The target is a Major Facilitator Superfamily protein from Streptomyces.

Target sequence: MAADPVTTGTMTTADLTASRQAAQRAVDDLRDALGARGVVLPSLDVDLHTFSGSSVRPLVELGRCTPEVAGALAALVRRGGR

Starting binder: SNLSYEGLYEYQEEIEAMLELSRDFMDLIQRKYDRGRLSPEEAEKYIKSFVAHMIKMPEGKKVLEEVGKEMAKSPKYSKRLVEIYLEILKEN

Modelled complex:
């Protein structure tokens, strides 16, 4: 990775923008799905660090939440399998 | 179709993508700042990193200048962040 100039390939700015828009869409979709079930991740957003750097694929930041929120999420995931 | 026109179209698309990218970035900065999750000092570091990336691209500085003008006119952006952005841009 350090020897491979990942950020210098053939990707256009349009490709980089599309990748960041996909991350935003994933955030929005997750926020909406969780919100429909009464779960709010207060810090859910596109990861600022990977957005601001030379990364070609920004990450989604789930953020910190209370143990109660984490438990609610776990319960929701377990029930969703029904 | 004329290859010269296709080249100009692709160039214009690249400029538009760079503007959208820069607006998306500063909107994210503003969101975190509003939530109290980003100090002015942290915002400065991230904006410096983004600006350093963008100025390496063709027309990158012009794109950043245009976004700065938009930010200065828009009540969406806090005065402090606009000042930080413009100061960084002056240094580059």
């Amino acid at each position: 990775m350090a020897a491979d100039p990942v950020t210098t390939g053939t990707m256009t700015t349009a490709d980089l923008t599309a990748s960041r828009q996909a991350a935003q869409r994933a955030v929005d979709d997750l926020r909406d799905a969780l919100g429909a079930r009464g779960v709010v991740l207060p810090s859910l957003d596109v990861d600022l660090h990977t957005f601001s750097g030379s990364s070609v694929r920004p990450l989604v930041e789930l953020g910190r939440c209370t143990p109660e929120v984490a438990g609610a999420l776990a319960a929701l995931v377990r029930r969703g399998g029904r | 179709s004329n290859l010269s026109y296709e080249g100009l179209y692709e160039y214009q698309e690249e400029i538009e993508a760079m503007l959208e990218l820069s607006r998306d970035f500063m909107d994210l900065i503003q969101r975190k700042y509003d939530r109290g999750r980003l100090s002015p000092e942290e915002a400065e570091k991230y904006i410096k990193s983004f600006v350093a990336h963008m100025i390496k691209m063709p027309e990158g500085k012009k794109v950043l200048e245009e976004v700065g003008k938009e930010m200065a006119k828009s009540p969406k952006y806090s005065k402090r962040l606009v000042e930080i952005y413009l100061e960084i841009l002056k240094e580059n």

All structures and outcomes described here are computed predictions, and none is a measurement of affinity.

## Variant 1: L19Y, P40D, H53N

Introducing L19Y, P40D and H53N leaves predicted binding about the same. Binder positions 19 and 40 make no lasting target contact before or after. In the binder's second helix, His53 grazes target Leu16, Gly53 and Ser54, and Asn53 is similarly marginal beside Ser52, Gly53 and Ser54. The starting design remains the running best.

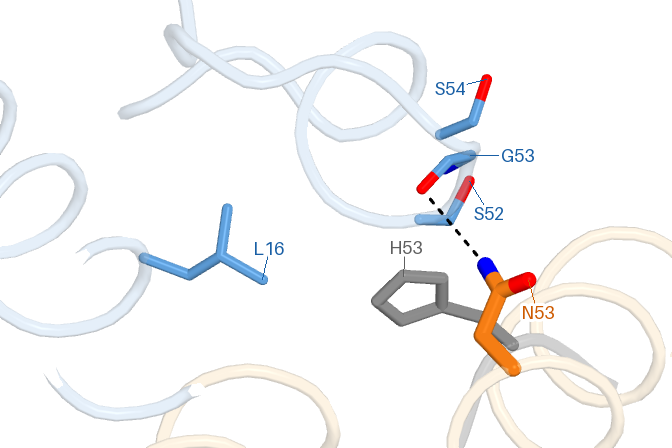
H53N, with the old side chain in gray, the new one in orange, and target Leu16, Ser52, Gly53 and Ser54 in blue. Throughout, dashed lines are the polar contacts of just the one model drawn; the discussion ignores those that don't recur across predictions.

## Variant 2: E14K, D24E, R31K

Together, E14K, D24E and R31K are predicted to impair binding. In the binder's first helix, Glu14 hydrogen-bonds to target Thr13, Asp24 lies against target Phe51, and Arg31 forms a salt bridge with target Asp45. The variant cannot be placed reliably on the target. Charge reversal at position 14 or altered reach at the other two could be responsible.

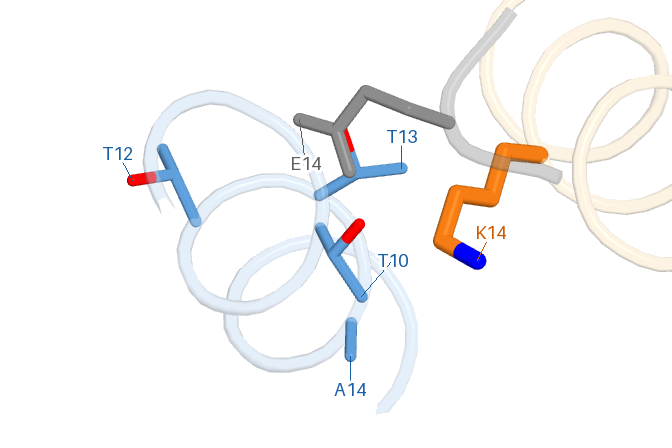
E14K beside target Thr10, Thr12, Thr13 and Ala14.

## Variant 3: Y46M, S49Y, F50L

The variant carrying Y46M, S49Y and F50L is inferior by the score. Binder Tyr46 originally rests against target Leu48, His49 and Ser52, while binder Ser49 and the backbone of Phe50 hydrogen-bond to the backbone of Ser52. No dependable binding mode emerges afterward, so a disturbed fit of the second helix is only an inference.

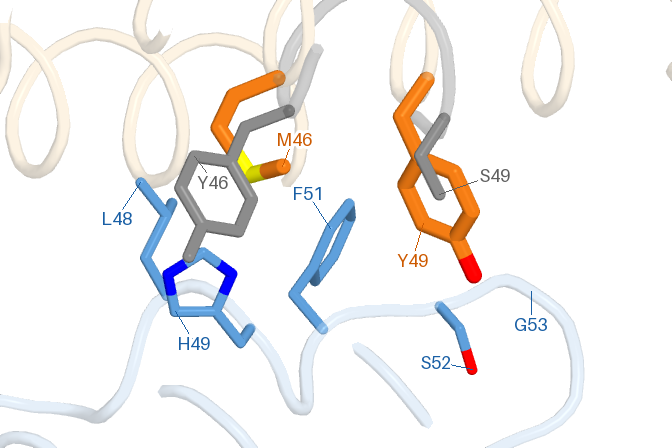
S49Y and Y46M with target Leu48, His49, Phe51, Ser52 and Gly53.

## Variant 4: L21V, R31Y

With L21V and R31Y, the design is predicted to bind worse. Binder Leu21 normally meets target Arg20 and Phe51, which the shorter valine may struggle to reach. Tyrosine also lacks the charge that pairs binder Arg31 with target Asp45. Either could matter, but the modelled complex is too uncertain to show new contacts.

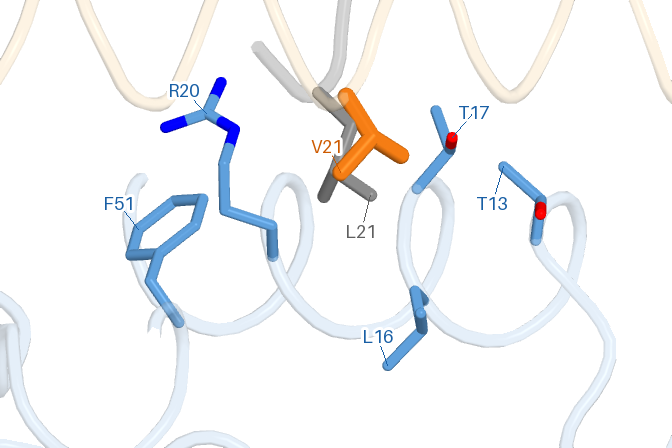
L21V among target Thr13, Leu16, Thr17, Arg20 and Phe51.

## Variant 5: R31Y, R37T, F50Q

The predicted effect of R31Y, R37T and F50Q is negative. The mutations remove the arginine paired with target Asp45 and the loop arginine that hydrogen-bonds to target Ser43. Glutamine could in principle keep binder Phe50's backbone bond to target Ser52, though its side chain is much more polar. Without a trustworthy placement, the cause stays unresolved.

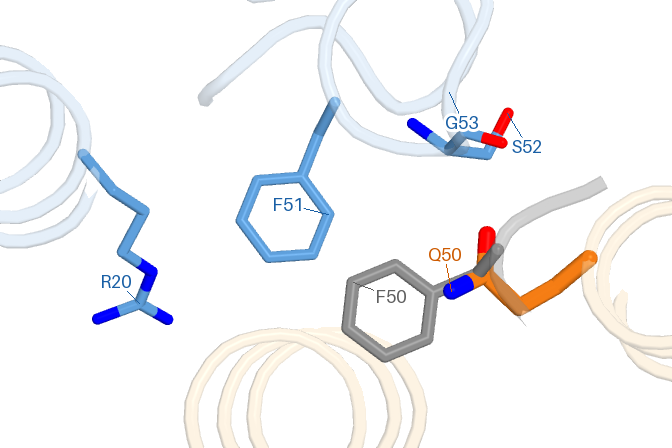
F50Q near target Arg20, Phe51, Ser52 and Gly53.

## Variant 6: A17G, L28Q

The pair A17G and L28Q is roughly neutral by the score. Binder Ala17 contacts target Thr13 and Thr17, which glycine only brushes. Binder Leu28 sits against target Asp45, Val46, Leu48 and Phe51; glutamine keeps the Leu48 contact and hydrogen-bonds to target Arg20 and the Val46 backbone. These polar bonds may offset the lost packing.

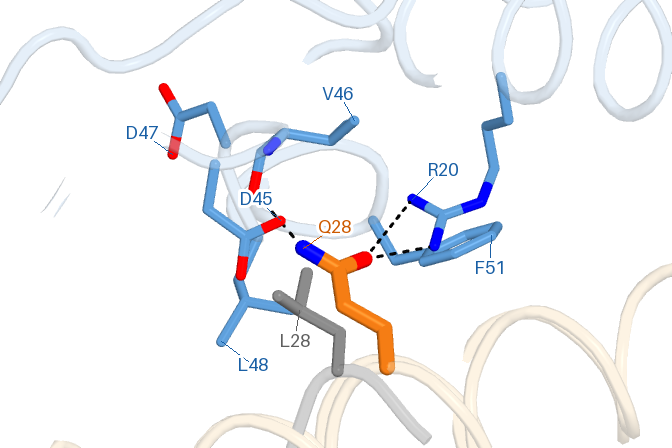
L28Q with target Arg20, Asp45, Val46, Leu48 and Phe51.

## Variant 7: L28Y, K32Y

Combining L28Y and K32Y makes little difference to predicted binding. Binder Tyr28 retains leucine's contacts with target Val46 and Phe51 and hydrogen-bonds to target Gln24. Binder Tyr32 lies on target Leu48, as lysine does, and adds a bond to the Val46 backbone. Losses elsewhere, including binder Ser49's bond to target Ser52, may cancel these gains.

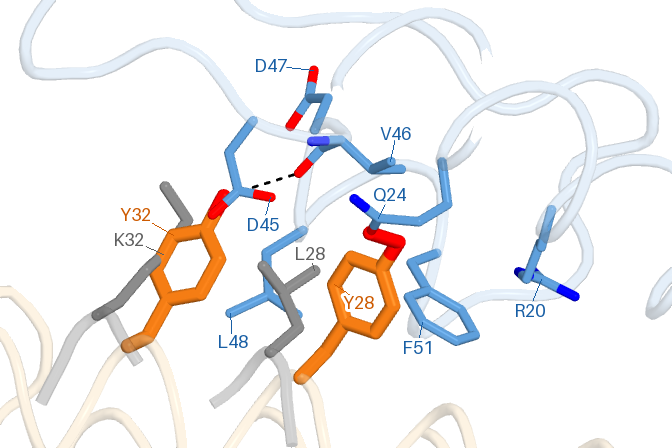
L28Y and K32Y alongside target Gln24, Val46, Leu48 and Phe51.

## Variant 8: L21F, I29L, R35Q

A binder with L21F, I29L and R35Q is predicted to bind about as well as the running best. The hydrophobic replacements preserve the old contacts, Phe21 with target Arg20 and Phe51, and Leu29 with target Leu48. Removing binder Arg35 eliminates both a salt bridge to target Asp45 and a likely repulsion from target Arg31, which may be an even trade.

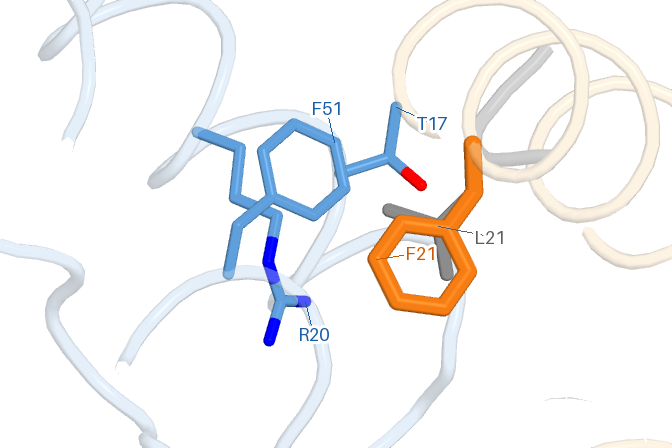
L21F next to target Thr17, Arg20 and Phe51.

## Variant 9: L28A, Y46F, S49N

The predicted effect of L28A, Y46F and S49N is about neutral. Binder Ala28 gives up most of leucine's packing, while Phe46 keeps target Leu48 and His49 but loses Ser52. Binder Asn49 preserves the bond to the Ser52 backbone and also bonds to its side chain, perhaps compensating. In this combination, the hydroxyl of binder Tyr46 appears dispensable.

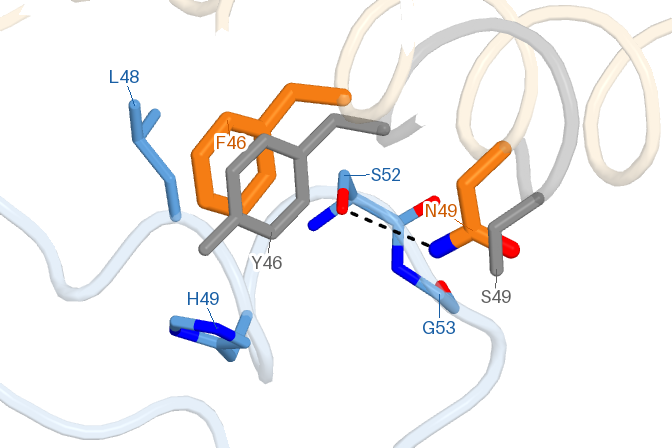
Y46F and S49N beside target Leu48, His49, Ser52 and Gly53.

## Variant 10: E20R, K32H, Y46R

Mutations E20R, K32H and Y46R give a design that is inferior by the score. Beforehand, binder Glu20 contacts target Thr17 and Gln21, and binder Lys32 and Tyr46 both lean on target Leu48. The variant has no reliable position on the target. A charged arginine may substitute poorly for an aromatic ring beside that leucine, although the other mutations could contribute.

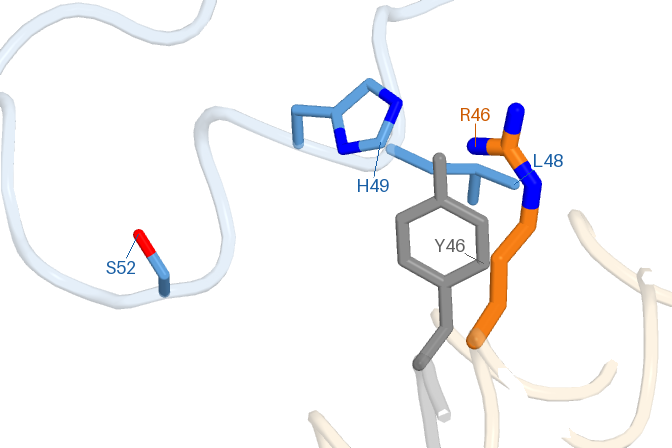
Y46R with target Leu48, His49 and Ser52.

## Variant 11: E14S, F25T, F50M

Predicted binding is essentially unchanged by E14S, F25T and F50M. Binder Ser14 loses glutamate's hold on target Thr13. Binder Phe25 spans target Leu48, Phe51 and Ser52, whereas threonine keeps Phe51 and hydrogen-bonds to target Arg20. Binder Met50 meets Phe51 in place of the backbone bond to Ser52, and binder Lys32 gains a salt bridge to target Asp45. The exchanges seem to balance, and the starting design is still the running best.

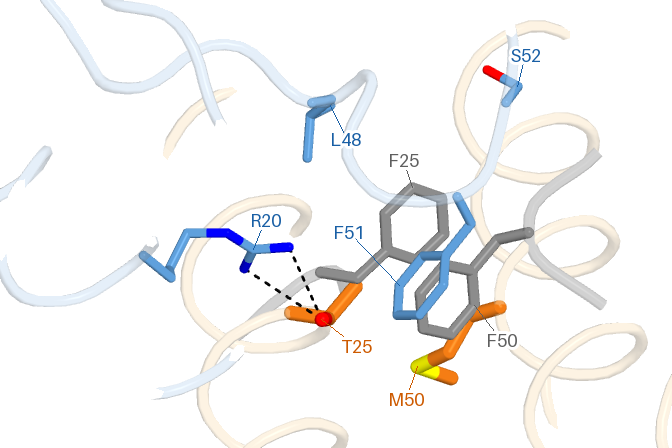
F25T and F50M near target Arg20, Leu48, Phe51 and Ser52.

## Variant 12: M18Q, F25L, M54R

The set M18Q, F25L and M54R is predicted to improve binding. Binder Gln18 touches target Thr13 as methionine does, and Leu25 keeps target Phe51 and Ser52 while giving up Leu48. Binder Met54 has no stable target contact, but the long, polar arginine reaches Thr13 with a hydrogen bond. That bond is a plausible contributor, though no mutation is tested alone. All three are carried forward in the new running best.

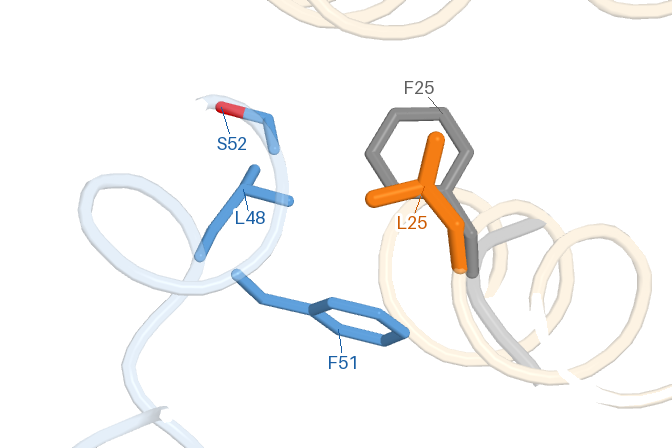
F25L beside target Leu48, Phe51 and Ser52.

## Variant 13: L25D, L28G

Adding L25D and L28G is predicted to impair binding severely. In the running best, binder Leu25 covers target Phe51 and Ser52, and Leu28 meets target Asp45, Val46 and Leu48. No convincing complex is found for the variant. Aspartate probably pays a desolvation cost beside the aromatic ring, while glycine removes packing and may loosen the helix. Neither mutation is kept.

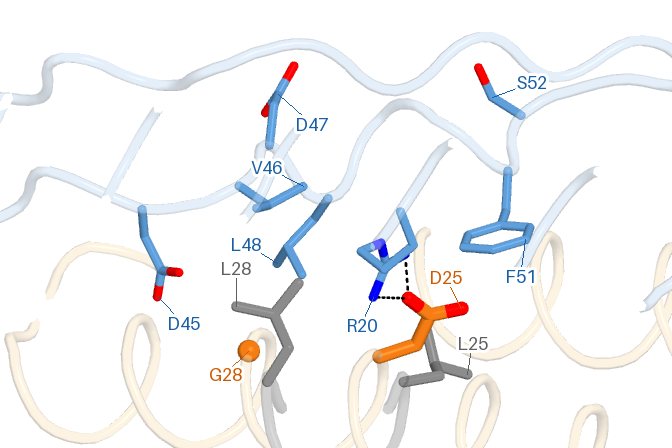
L25D and L28G with target Asp45, Val46, Leu48, Phe51 and Ser52.

## Variant 14: L28R, H53N

With L28R and H53N, the design is predicted to bind far better. Where binder Leu28 offers only packing, arginine forms a salt bridge with target Asp45, hydrogen-bonds to target Gln24 and lies against target Val46 and Phe51. Its hydrocarbon stem and charged tip seem to suit this mixed surface, despite the like charge of target Arg20 nearby.

Binder Asn53 keeps histidine's contact with target Ser54 and adds hydrogen bonds to target Thr10 and the Gly53 backbone. Binder Arg54 now also engages target Met11 and Leu16, while binder Glu20 loses its contacts. H53N appears in the neutral variant 1 without these bonds, so its role may depend on its neighbors, and the credit cannot be divided. Both mutations join the running best.

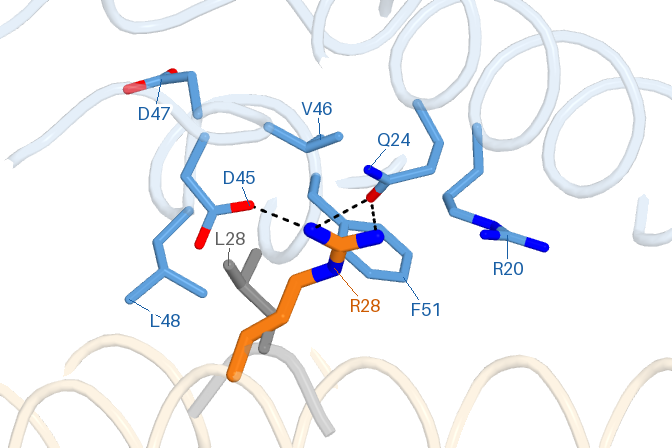
L28R among target Arg20, Gln24, Asp45, Val46 and Phe51.

## Variant 15: R37M, S49I

The predicted effect of R37M and S49I is negative. Binder Arg37 hydrogen-bonds to target Ser43 and the Pro42 backbone, whereas methionine lacks side-chain donors and merely skims Ser43. Binder Ser49 fits against target Ser52, but the branched isoleucine makes only glancing contact. Binder Phe50 also loses its backbone bond to Ser52, and Arg54 its contact with target Leu16, suggesting a shifted second helix. The running best stands.

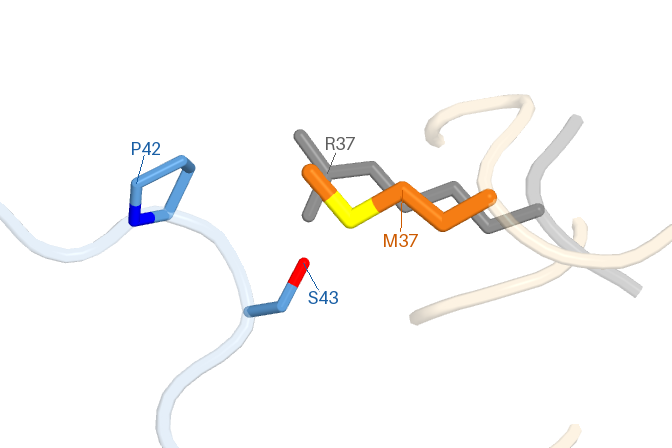
R37M next to target Pro42 and Ser43.

## Variant 16: L21G, R31Q

The variant with L21G and R31Q is far inferior by the score. Glycine removes the leucine side chain that sits among target Thr13, Leu16 and Phe51, and neutral glutamine cannot reproduce binder Arg31's salt bridge to target Asp45. The binder can no longer be positioned with confidence, plausibly because its first helix loses separate anchors at once. Both mutations are discarded.

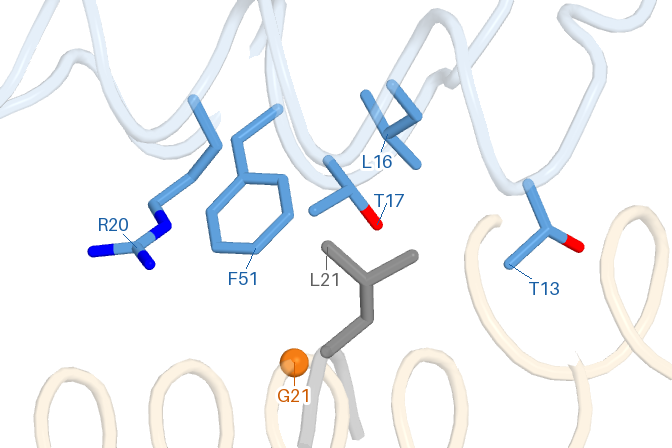
L21G, with the variant laid onto the earlier design's pose, near target Thr13, Leu16, Thr17, Arg20 and Phe51.

## The final design and its interface

The overall best is variant 14, which carries M18Q, F25L, L28R, H53N and M54R. It is predicted to bind far better than the starting design, and its interface is modelled with confidence.

Final binder: SNLSYEGLYEYQEEIEAQLELSRDLMDRIQRKYDRGRLSPEEAEKYIKSFVANRIKMPEGKKVLEEVGKEMAKSPKYSKRLVEIYLEILKEN

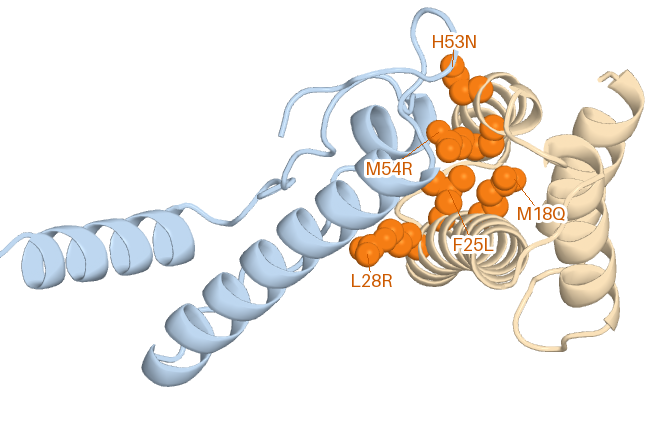
The final complex, with the target in pale blue, the binder in pale orange and the side chains that differ from the start as orange spheres.

The predictions favor a binder that covers target Leu48 and Phe51 with hydrophobic side chains and surrounds them with polar contacts. Binder Leu21 and Leu25 meet Phe51, while Ile29, Lys32, Leu38 and Tyr46 gather around Leu48. Phenylalanine is tolerated at positions 21 and 46, suggesting a preference for nonpolar bulk at the first and an aromatic ring at the second.

Around this patch, the favored binder residues are arginines at 28 and 31 to pair with target Asp45, and Arg37 to donate hydrogen bonds to target Pro42 and Ser43. Position 28 accepts varied side chains, whereas every variant replacing binder Arg31 fares worse, even with lysine. Binder Asn53 and Arg54 supply hydrogen bonds to target Thr10, Met11 and Thr13, and a small polar residue at binder position 49 appears to suit the close approach to target Ser52.

The predictions argue against shrinking binder position 21, placing aspartate at 25 together with glycine at 28, replacing the arginines at 31 or 37, removing the ring at 46, or putting a bulky hydrophobic residue at 49. Each of these lessons is inferred from mutations made in combination.